The binder described here covers a largely nonpolar patch on an ArsR family transcriptional regulator from bacteria, made up of one helix near the start of the chain, the short loop that follows it, and a second loop and helix near the end. Proteins of this family bind DNA, and many respond to metal ions. Every structure and every outcome below was computed, and nothing was measured at the bench.

Target sequence: MLANHPDRDQIQLANVLAALGNPVRLRILATLADGAEHTCGSILPGMAKSTLTHHWRVLRDAGVIRQIIAGREHHLSLRHEDLEARFPGLLPALLAAAGGEGIASPPAP

The binder was a minibinder of 66 residues, built from three helices.

Starting binder sequence: PPFAEYRKSARGLFLYLLHEIIEFFRERREEARRDGDELRRTDDEIDEELTNAVNLARRVFLAAAR

In silico complex, binder last:
Amino acid sequence: MLANHPDRDQIQLANVLAALGNPVRLRILATLADGAEHTCGSILPGMAKSTLTHHWRVLRDAGVIRQIIAGREHHLSLRHEDLEARFPGLLPALLAAAGGEGIASPPAP
Amino acid sequence: PPFAEYRKSARGLFLYLLHEIIEFFRERREEARRDGDELRRTDDEIDEELTNAVNLARRVFLAAAR
Repeated sequence: MLANHPDRDQIQLANVLAALGNPVRLRILATLADGAEHTCGSILPGMAKSTLTHHWRVLRDAGVIRQIIAGREHHLSLRHEDLEARFPGLLPALLAAAGGEGIASPPAP
Repeated sequence: PPFAEYRKSARGLFLYLLHEIIEFFRERREEARRDGDELRRTDDEIDEELTNAVNLARRVFLAAAR
């Protein structure tokens, strides 16, 4: 629910990095990078709902994403403005690191 | 405060973050230890996430130190 969203000034840099210490959560970050709202069904559709719910709760509690419940749907988005205001330049650097663009070989299909 | 203000030097910021990340996962490890004999699988998961978080911090904050 909305009550587990830290305020902008409560977001801790180490907590953000720790929350992104998991390849699934990095993929969620990359998926949300377009700045749009996404439903839970559109994020990692091959993953069990309970497992995916665990991962976005970790991101929400760290202040990386916003979760809004509309009826039975969960809408997820990056907290772009909060992260940029708190840590200018961090989000683009995280997305670059998550995309692996500084790494030579793309993964095989 | 702006992200750049955390970087008195890239090395100084990274060492600060490394300490904070290690302490975050140290606390998680001790909480899991109190929960009983299932700590080994939890320890492996914590070690992997700690390693990933440190590597992410290195890529983000030490790239400027090259």

On the target, L13, A14, L17, A18 and L20 formed a greasy stripe along the first helix, which ended at G21 and N22, with the positively charged R25 just beyond. F87 and P88 lay in the later loop, and A93, L94 and A97 continued the nonpolar surface along the last helix. In the starting model, binder residues P2 and F3 rested on the later loop. L17, I21, F24 and F25 from the binder's second helix lay along the greasy stripe. From its third helix, E49 and N52 reached the polar end of that stripe, while L56, R59 and V60 faced the leucines and alanines. Each mutant was built on the best design so far and compared with it.

One mutant combined F3→Y on the binder's first helix with L62→R on its third. Its predicted affinity decreased, and the starting design was kept. F3 had rested on target F87 and P88; Y3 kept both contacts, reached L13 and added a hydrogen bond to the backbone of P88. R62 formed a salt bridge with target E101, where L62 had touched nothing steadily. Elsewhere, binder I21 lost A14, and E49 lost its packing against G21 and N22. Those losses may have outweighed the polar gains.

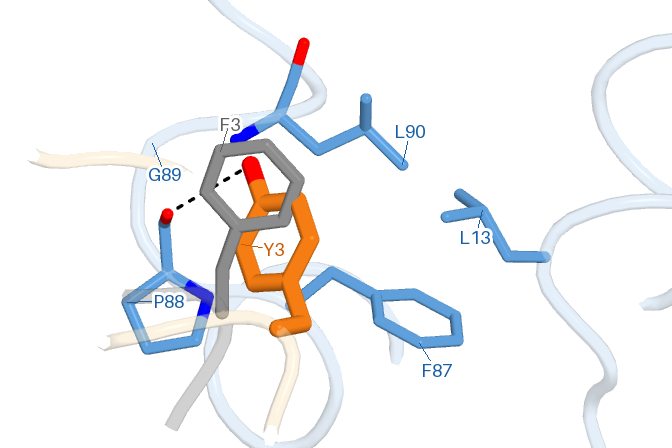
The F3→Y swap beside target residues L13, F87, P88, G89 and L90, with the old side chain in gray, the new one in orange and the target in blue. In every panel, a dashed line is a polar contact in that particular model; only those that persist from model to model count as bonds in the text.

The next mutant carried N52→D and N55→R, both on the third helix. The pair was predicted to be strongly deleterious, and neither swap was kept. N52 had lain against target G21 and hydrogen-bonded to its backbone, whereas N55 had made no steady contact. The mutant gave no pose that could be trusted, so its new contacts cannot be read. The bulk and charge of R55 may have been hard to place near the small G21, but the pair does not separate the two swaps.

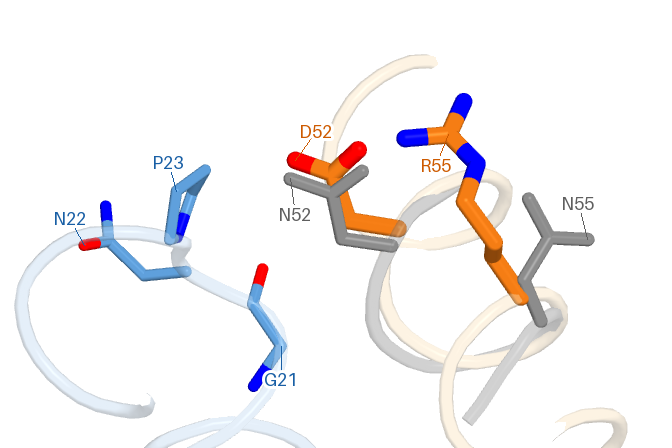
The N52→D and N55→R swaps near target residues G21, N22 and P23.

F24→H, on the second helix, was then tried together with N52→D. Predicted affinity decreased, and the starting design still stood. F24 had rested on target A18; H24 instead touched A14 and hydrogen-bonded to N15. D52 stayed against G21 but lost the hydrogen bond to its backbone. Binder Y16 gained L13, while I21 lost A14 and E49 lost both its contact with G21 and its hydrogen bond to N22. The weakened polar contacts around G21 and N22 offer a possible reason.

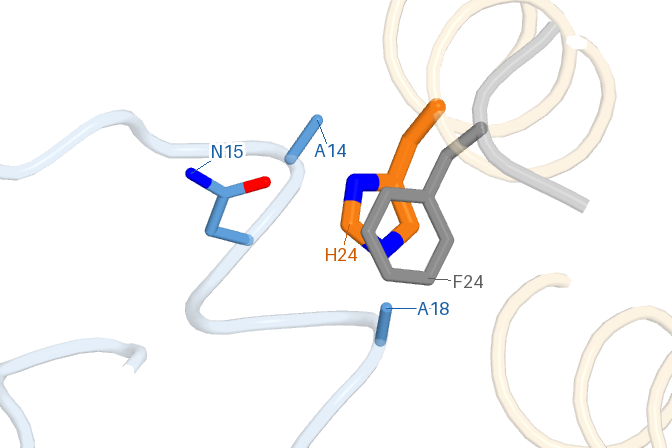
The F24→H swap beside target residues A14, N15 and A18.

Another mutant paired E20→V on the second helix with L62→R on the third. It too was predicted to be deleterious, and was set aside. E20 had only grazed target A14, while V20 settled against L13 and A14. R62 found no steady partner, just as L62 had not. Binder Y16 gained L13, but I21 lost A14, and E49 again lost G21 and its hydrogen bond to N22. The added nonpolar contact perhaps did not repay the polar one that was lost.

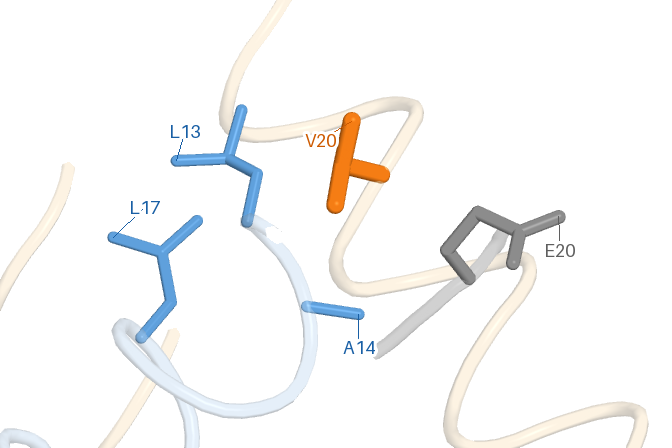
The E20→V swap beside target residues L13, A14 and L17.

L17→R on the second helix and E48→V on the third came next. Predicted affinity decreased sharply, and the mutant was rejected. Binder L17 had nestled against target L13 and L17, and E48 had little more than brushed G21. No reliable pose emerged for the mutant. A charged arginine in place of a leucine would be expected to suit two target leucines poorly, although E48→V was changed at the same time.

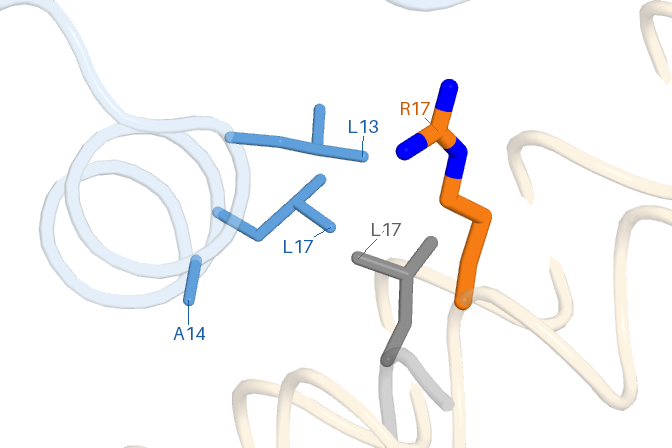
The L17→R swap beside target residues L13, A14 and L17.

The following mutant joined F3→Y to L56→A, a swap in the middle of the third helix. This pair was predicted to be beneficial, and it became the best design so far. Y3 kept target F87 and P88 and gained a hydrogen bond to the backbone of P88. L56 had touched L17, L20 and L94; A56 kept only L17. The whole binder shifted: E20 reached L13, and F24 moved from A18 to Q12 and A14, while I21 lost A14 and F25 lost A18. The smaller alanine may have made room for this new placement, but the gain belongs to the pair.

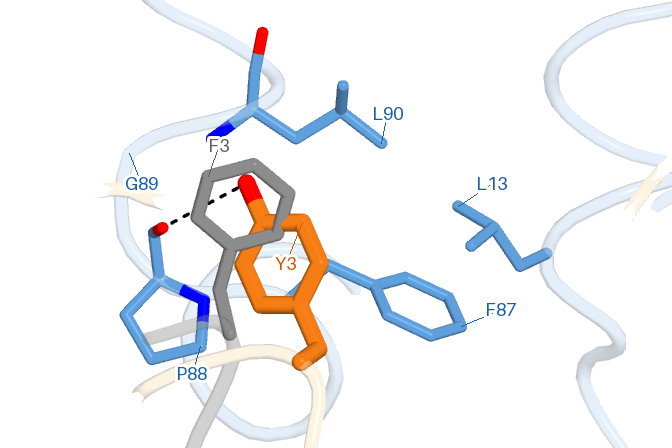
The F3→Y swap beside target residues L13, F87, P88, G89 and L90.

With Y3 and A56 in place, F24→Y and F25→L changed two neighbors on the second helix. The result was a large predicted loss of affinity, so both phenylalanines stayed. F24 had been lying against target Q12, A14 and N15, and F25 against A14. The mutant's pose could not be trusted, and the earlier contacts do not explain why such modest changes should cost so much.

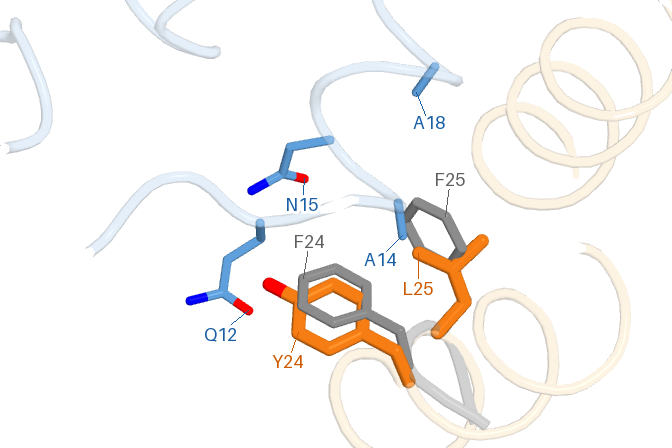
The F24→Y and F25→L swaps, laid onto the earlier design's pose, near target residues Q12, A14, N15 and A18.

F24→H returned in a mutant that also carried R66→Q at the end of the chain. Here predicted affinity increased, and both swaps were carried forward. F24 had covered target Q12, A14 and N15; H24 kept A14 and hydrogen-bonded to Q12 and N15. Neither R66 nor Q66 touched the target steadily, and binder F25 lost A14. Histidine's ability to pair with polar side chains probably suited Q12 and N15, though the contribution of R66→Q was not tested alone.

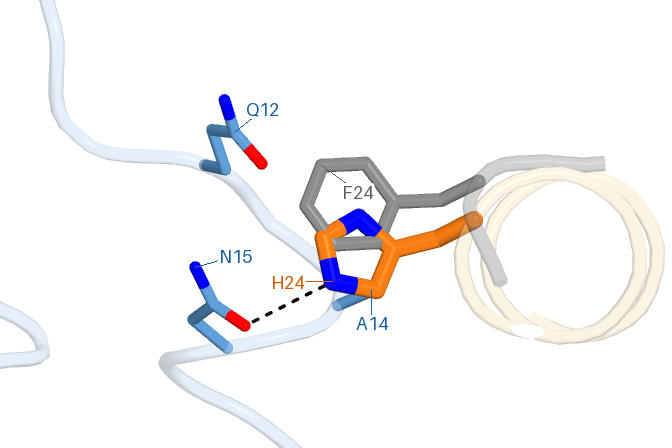
The F24→H swap beside target residues Q12, A14 and N15.

A further mutant put larger nonpolar groups at two sites, H24→M and A56→F. It was predicted to be strongly deleterious, and H24 and A56 were retained. M24 touched target A14, N15 and A18 but gave up the hydrogen bonds to Q12 and N15. F56 spread over L17, L20, L26, L94, A97 and A98, where A56 had met only L17. The binder shifted; Y3, F25 and R59 gained contacts with L13, A18 and the backbone of A97, but Y3 lost its hydrogen bond to P88, R7 lost P88 and Y16 lost L13. More contact did not mean a better design here, perhaps because the bulky F56 displaced the binder.

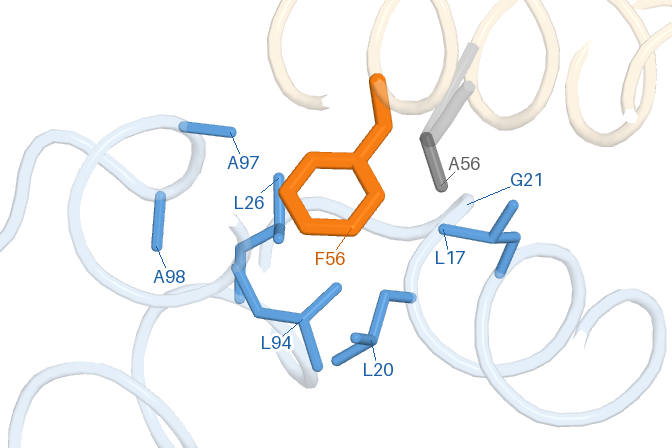
The A56→F swap beside target residues L17, L20, G21, L26, L94, A97 and A98.

E20→V was tried again, now with R59→L on the third helix. The pair was predicted to be beneficial and gave a new best design so far. V20 rested on target L13, as E20 had. R59 had lain against L26 and A97, and L59 kept only A97. Binder N55 gained a hydrogen bond to the backbone of G21, while Y16 lost L13. Replacing charged side chains with nonpolar ones probably suited the nonpolar L13 and A97, but the two effects cannot be told apart.

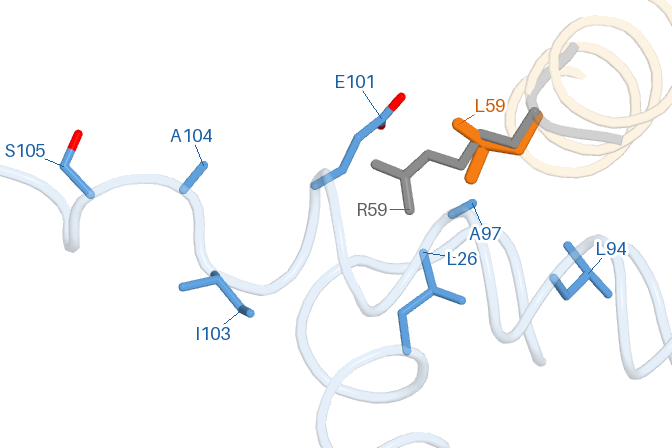
The R59→L swap near target residues L26, L94, A97, E101, I103, A104 and S105.

On this design, N52→D was combined with L62→R. The mutant was predicted to be neutral, and the design was left unchanged. N52 had been in contact with target A18, G21 and N22; D52 held all three and added a salt bridge with R25. Position 62 stayed without a steady contact. The salt bridge may have been offset by the cost of taking two charges out of water.

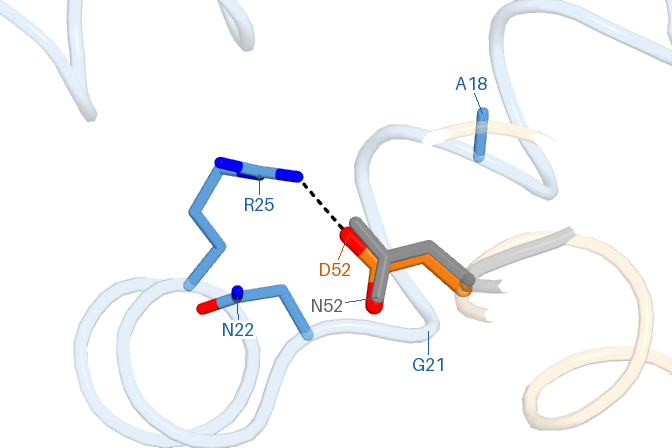
The N52→D swap beside target residues A18, G21, N22 and R25.

N52→D was next joined by E49→Q, one turn of helix earlier. Predicted affinity stayed about the same, and neither swap was adopted. D52 again kept target A18, G21 and N22 and bridged to R25, and binder N55 also came to rest on G21. Q49 merely skimmed A18, as E49 had. Removing the charge at such a marginal contact would be expected to matter little.

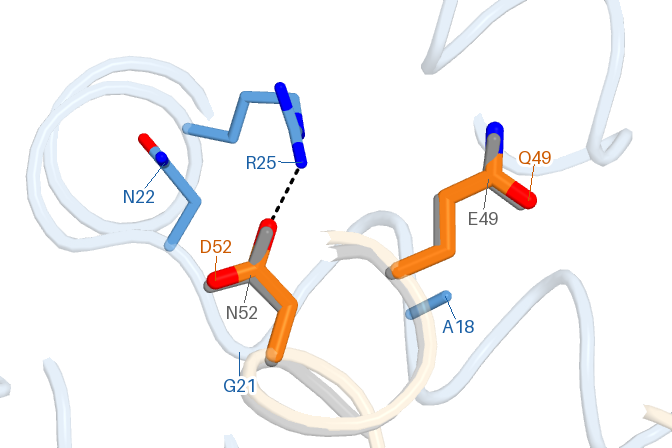
The N52→D and E49→Q swaps beside target residues A18, G21, N22 and R25.

The same N52→D was then paired with L17→M on the second helix. This mutant was also predicted to be neutral and was not carried forward. Binder M17 kept target L17 but lost L13, which Y3 and Y16 now touched instead. D52 made the same contacts as before, including the salt bridge with R25. Methionine is nonpolar like leucine, which may be why the exchange was tolerated.

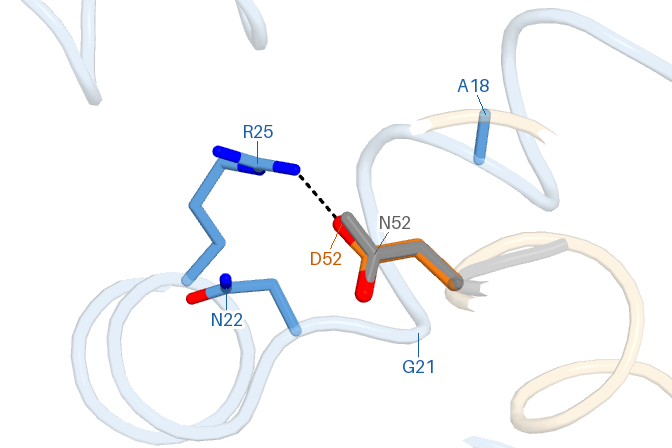
The N52→D swap, from the mutant that also carried L17→M, beside target residues A18, G21, N22 and R25.

Y3→R on the first helix and A63→V on the third made up another mutant. Its predicted affinity was essentially unchanged, and Y3 and A63 remained. Y3 had rested on target F87 and P88 and hydrogen-bonded to the backbone of P88 and L90; R3 held nothing steadily, and binder R7 lost its contacts with P88 too. V63 touched A93, A96 and A97, where A63 had met only A93. The extra nonpolar contact from valine may have made up for the loss at the loop.

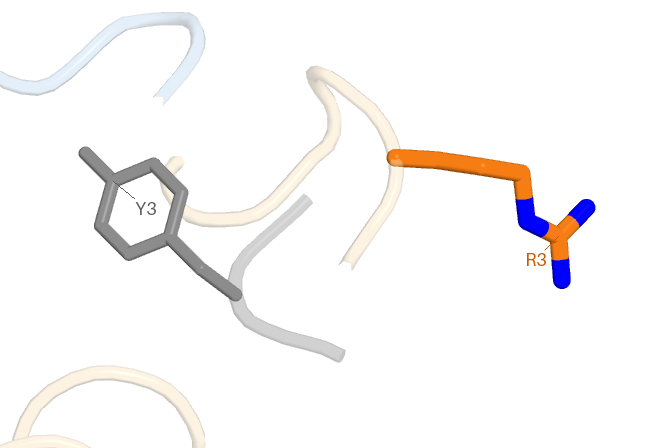
The Y3→R swap, with the old binder laid onto the new pose and no target residue close enough to be drawn.

F25→I was combined with N52→V. The pair was predicted to be strongly deleterious and was discarded. F25 had only skimmed target A14 and A18, whereas N52 had lain against A18, G21 and N22. No dependable pose was obtained. Valine has no polar group to offer near N22 and R25, which may have counted against it, but F25→I could equally have contributed.

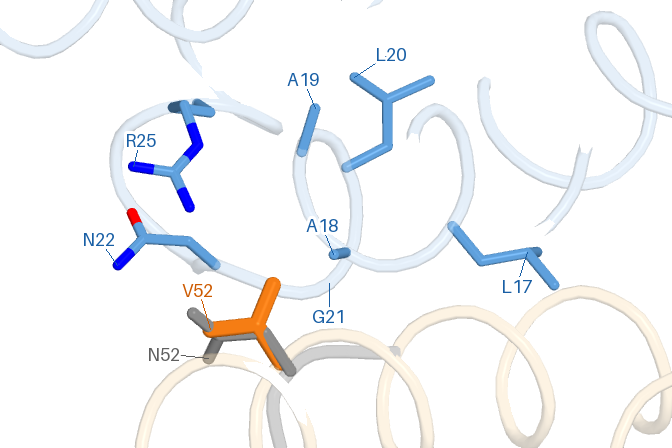
The N52→V swap, laid onto the earlier design's pose, near target residues L17, A18, A19, L20, G21, N22 and R25.

Two large aromatic residues entered the second helix through V20→F and R28→W. Predicted affinity fell steeply, and V20 and R28 were kept. V20 had rested on target L13, and R28 had just reached N15. The model of the mutant was too uncertain to show what replaced them. The added bulk may not have fitted against the target, at one site or both.

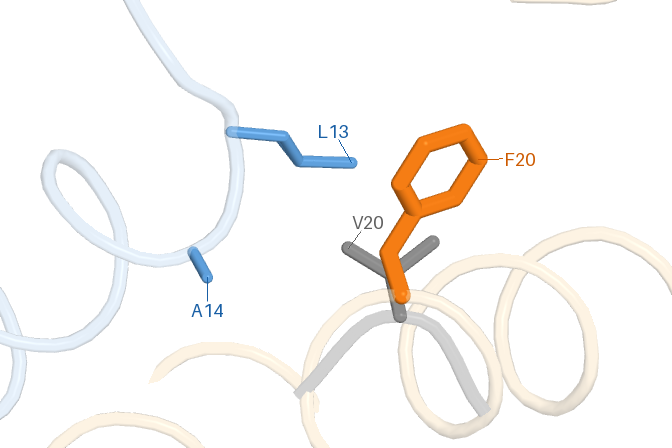
The V20→F swap beside target residues L13 and A14.

R7→M on the first helix was tried with I21→H on the second. The mutant was predicted to be highly deleterious, and the best design so far was left as it was. R7 had lain against target P88 and hydrogen-bonded to its backbone, and I21 had rested on L17. The mutant's placement was again unreliable. A polar histidine facing a leucine is one plausible cause, though R7→M was not separated from it.

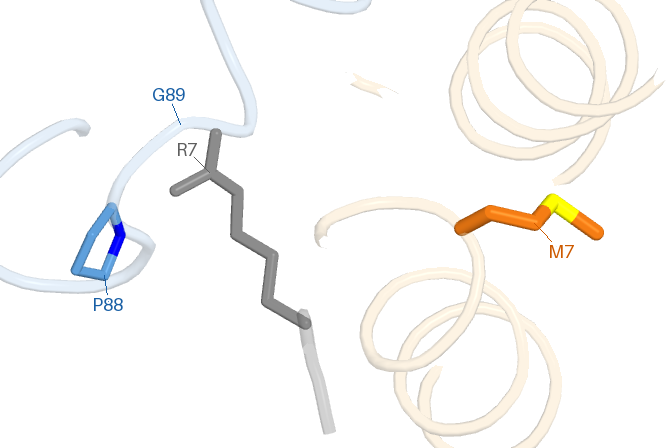
The R7→M swap, laid onto the earlier design's pose, near target residues P88 and G89.

The overall best design was therefore the one that carried F3→Y, E20→V, F24→H, L56→A, R59→L and R66→Q. Its affinity was predicted to be much higher than that of the starting design.

Final binder sequence: PPYAEYRKSARGLFLYLLHVIIEHFRERREEARRDGDELRRTDDEIDEELTNAVNAARLVFLAAAQ

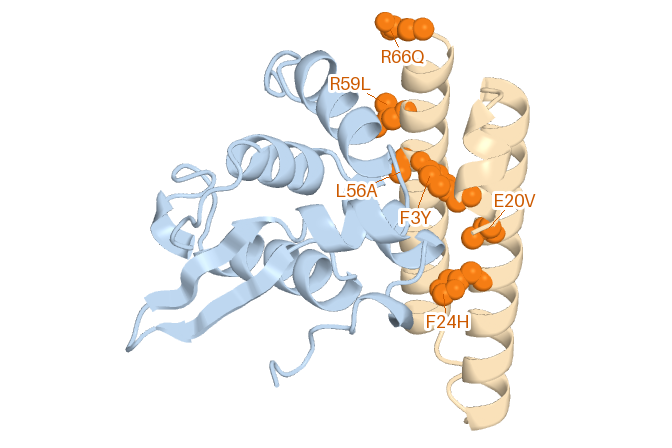
The whole final complex, with the target in pale blue, the binder in pale orange and the side chains that differ from the start shown as orange spheres.

Taken together, the predictions favored a binder that kept its second helix nonpolar where it met target L13 and L17. Leucine or methionine served at position 17, valine at 20 and isoleucine at 21; the mutants with arginine at 17, phenylalanine at 20 or histidine at 21 all fared far worse, each alongside another swap. Position 24 favored histidine, which could hydrogen-bond to Q12 and N15, but only once the binder had shifted. On the third helix, a small alanine at 56 appeared to suit the surface around L17 better than phenylalanine, and leucine at 59 suited A97. Position 52, beside G21, N22 and R25, accepted asparagine or aspartate in the final setting, while the mutant with valine there failed. Tyrosine at 3 came in with a predicted gain, yet its contacts with F87 and P88 could be lost without penalty when valine replaced alanine at 63. Arginine at 62 never brought a predicted gain. What the predictions warned against was charge or excess bulk facing the leucines, and judging a swap by its number of contacts alone.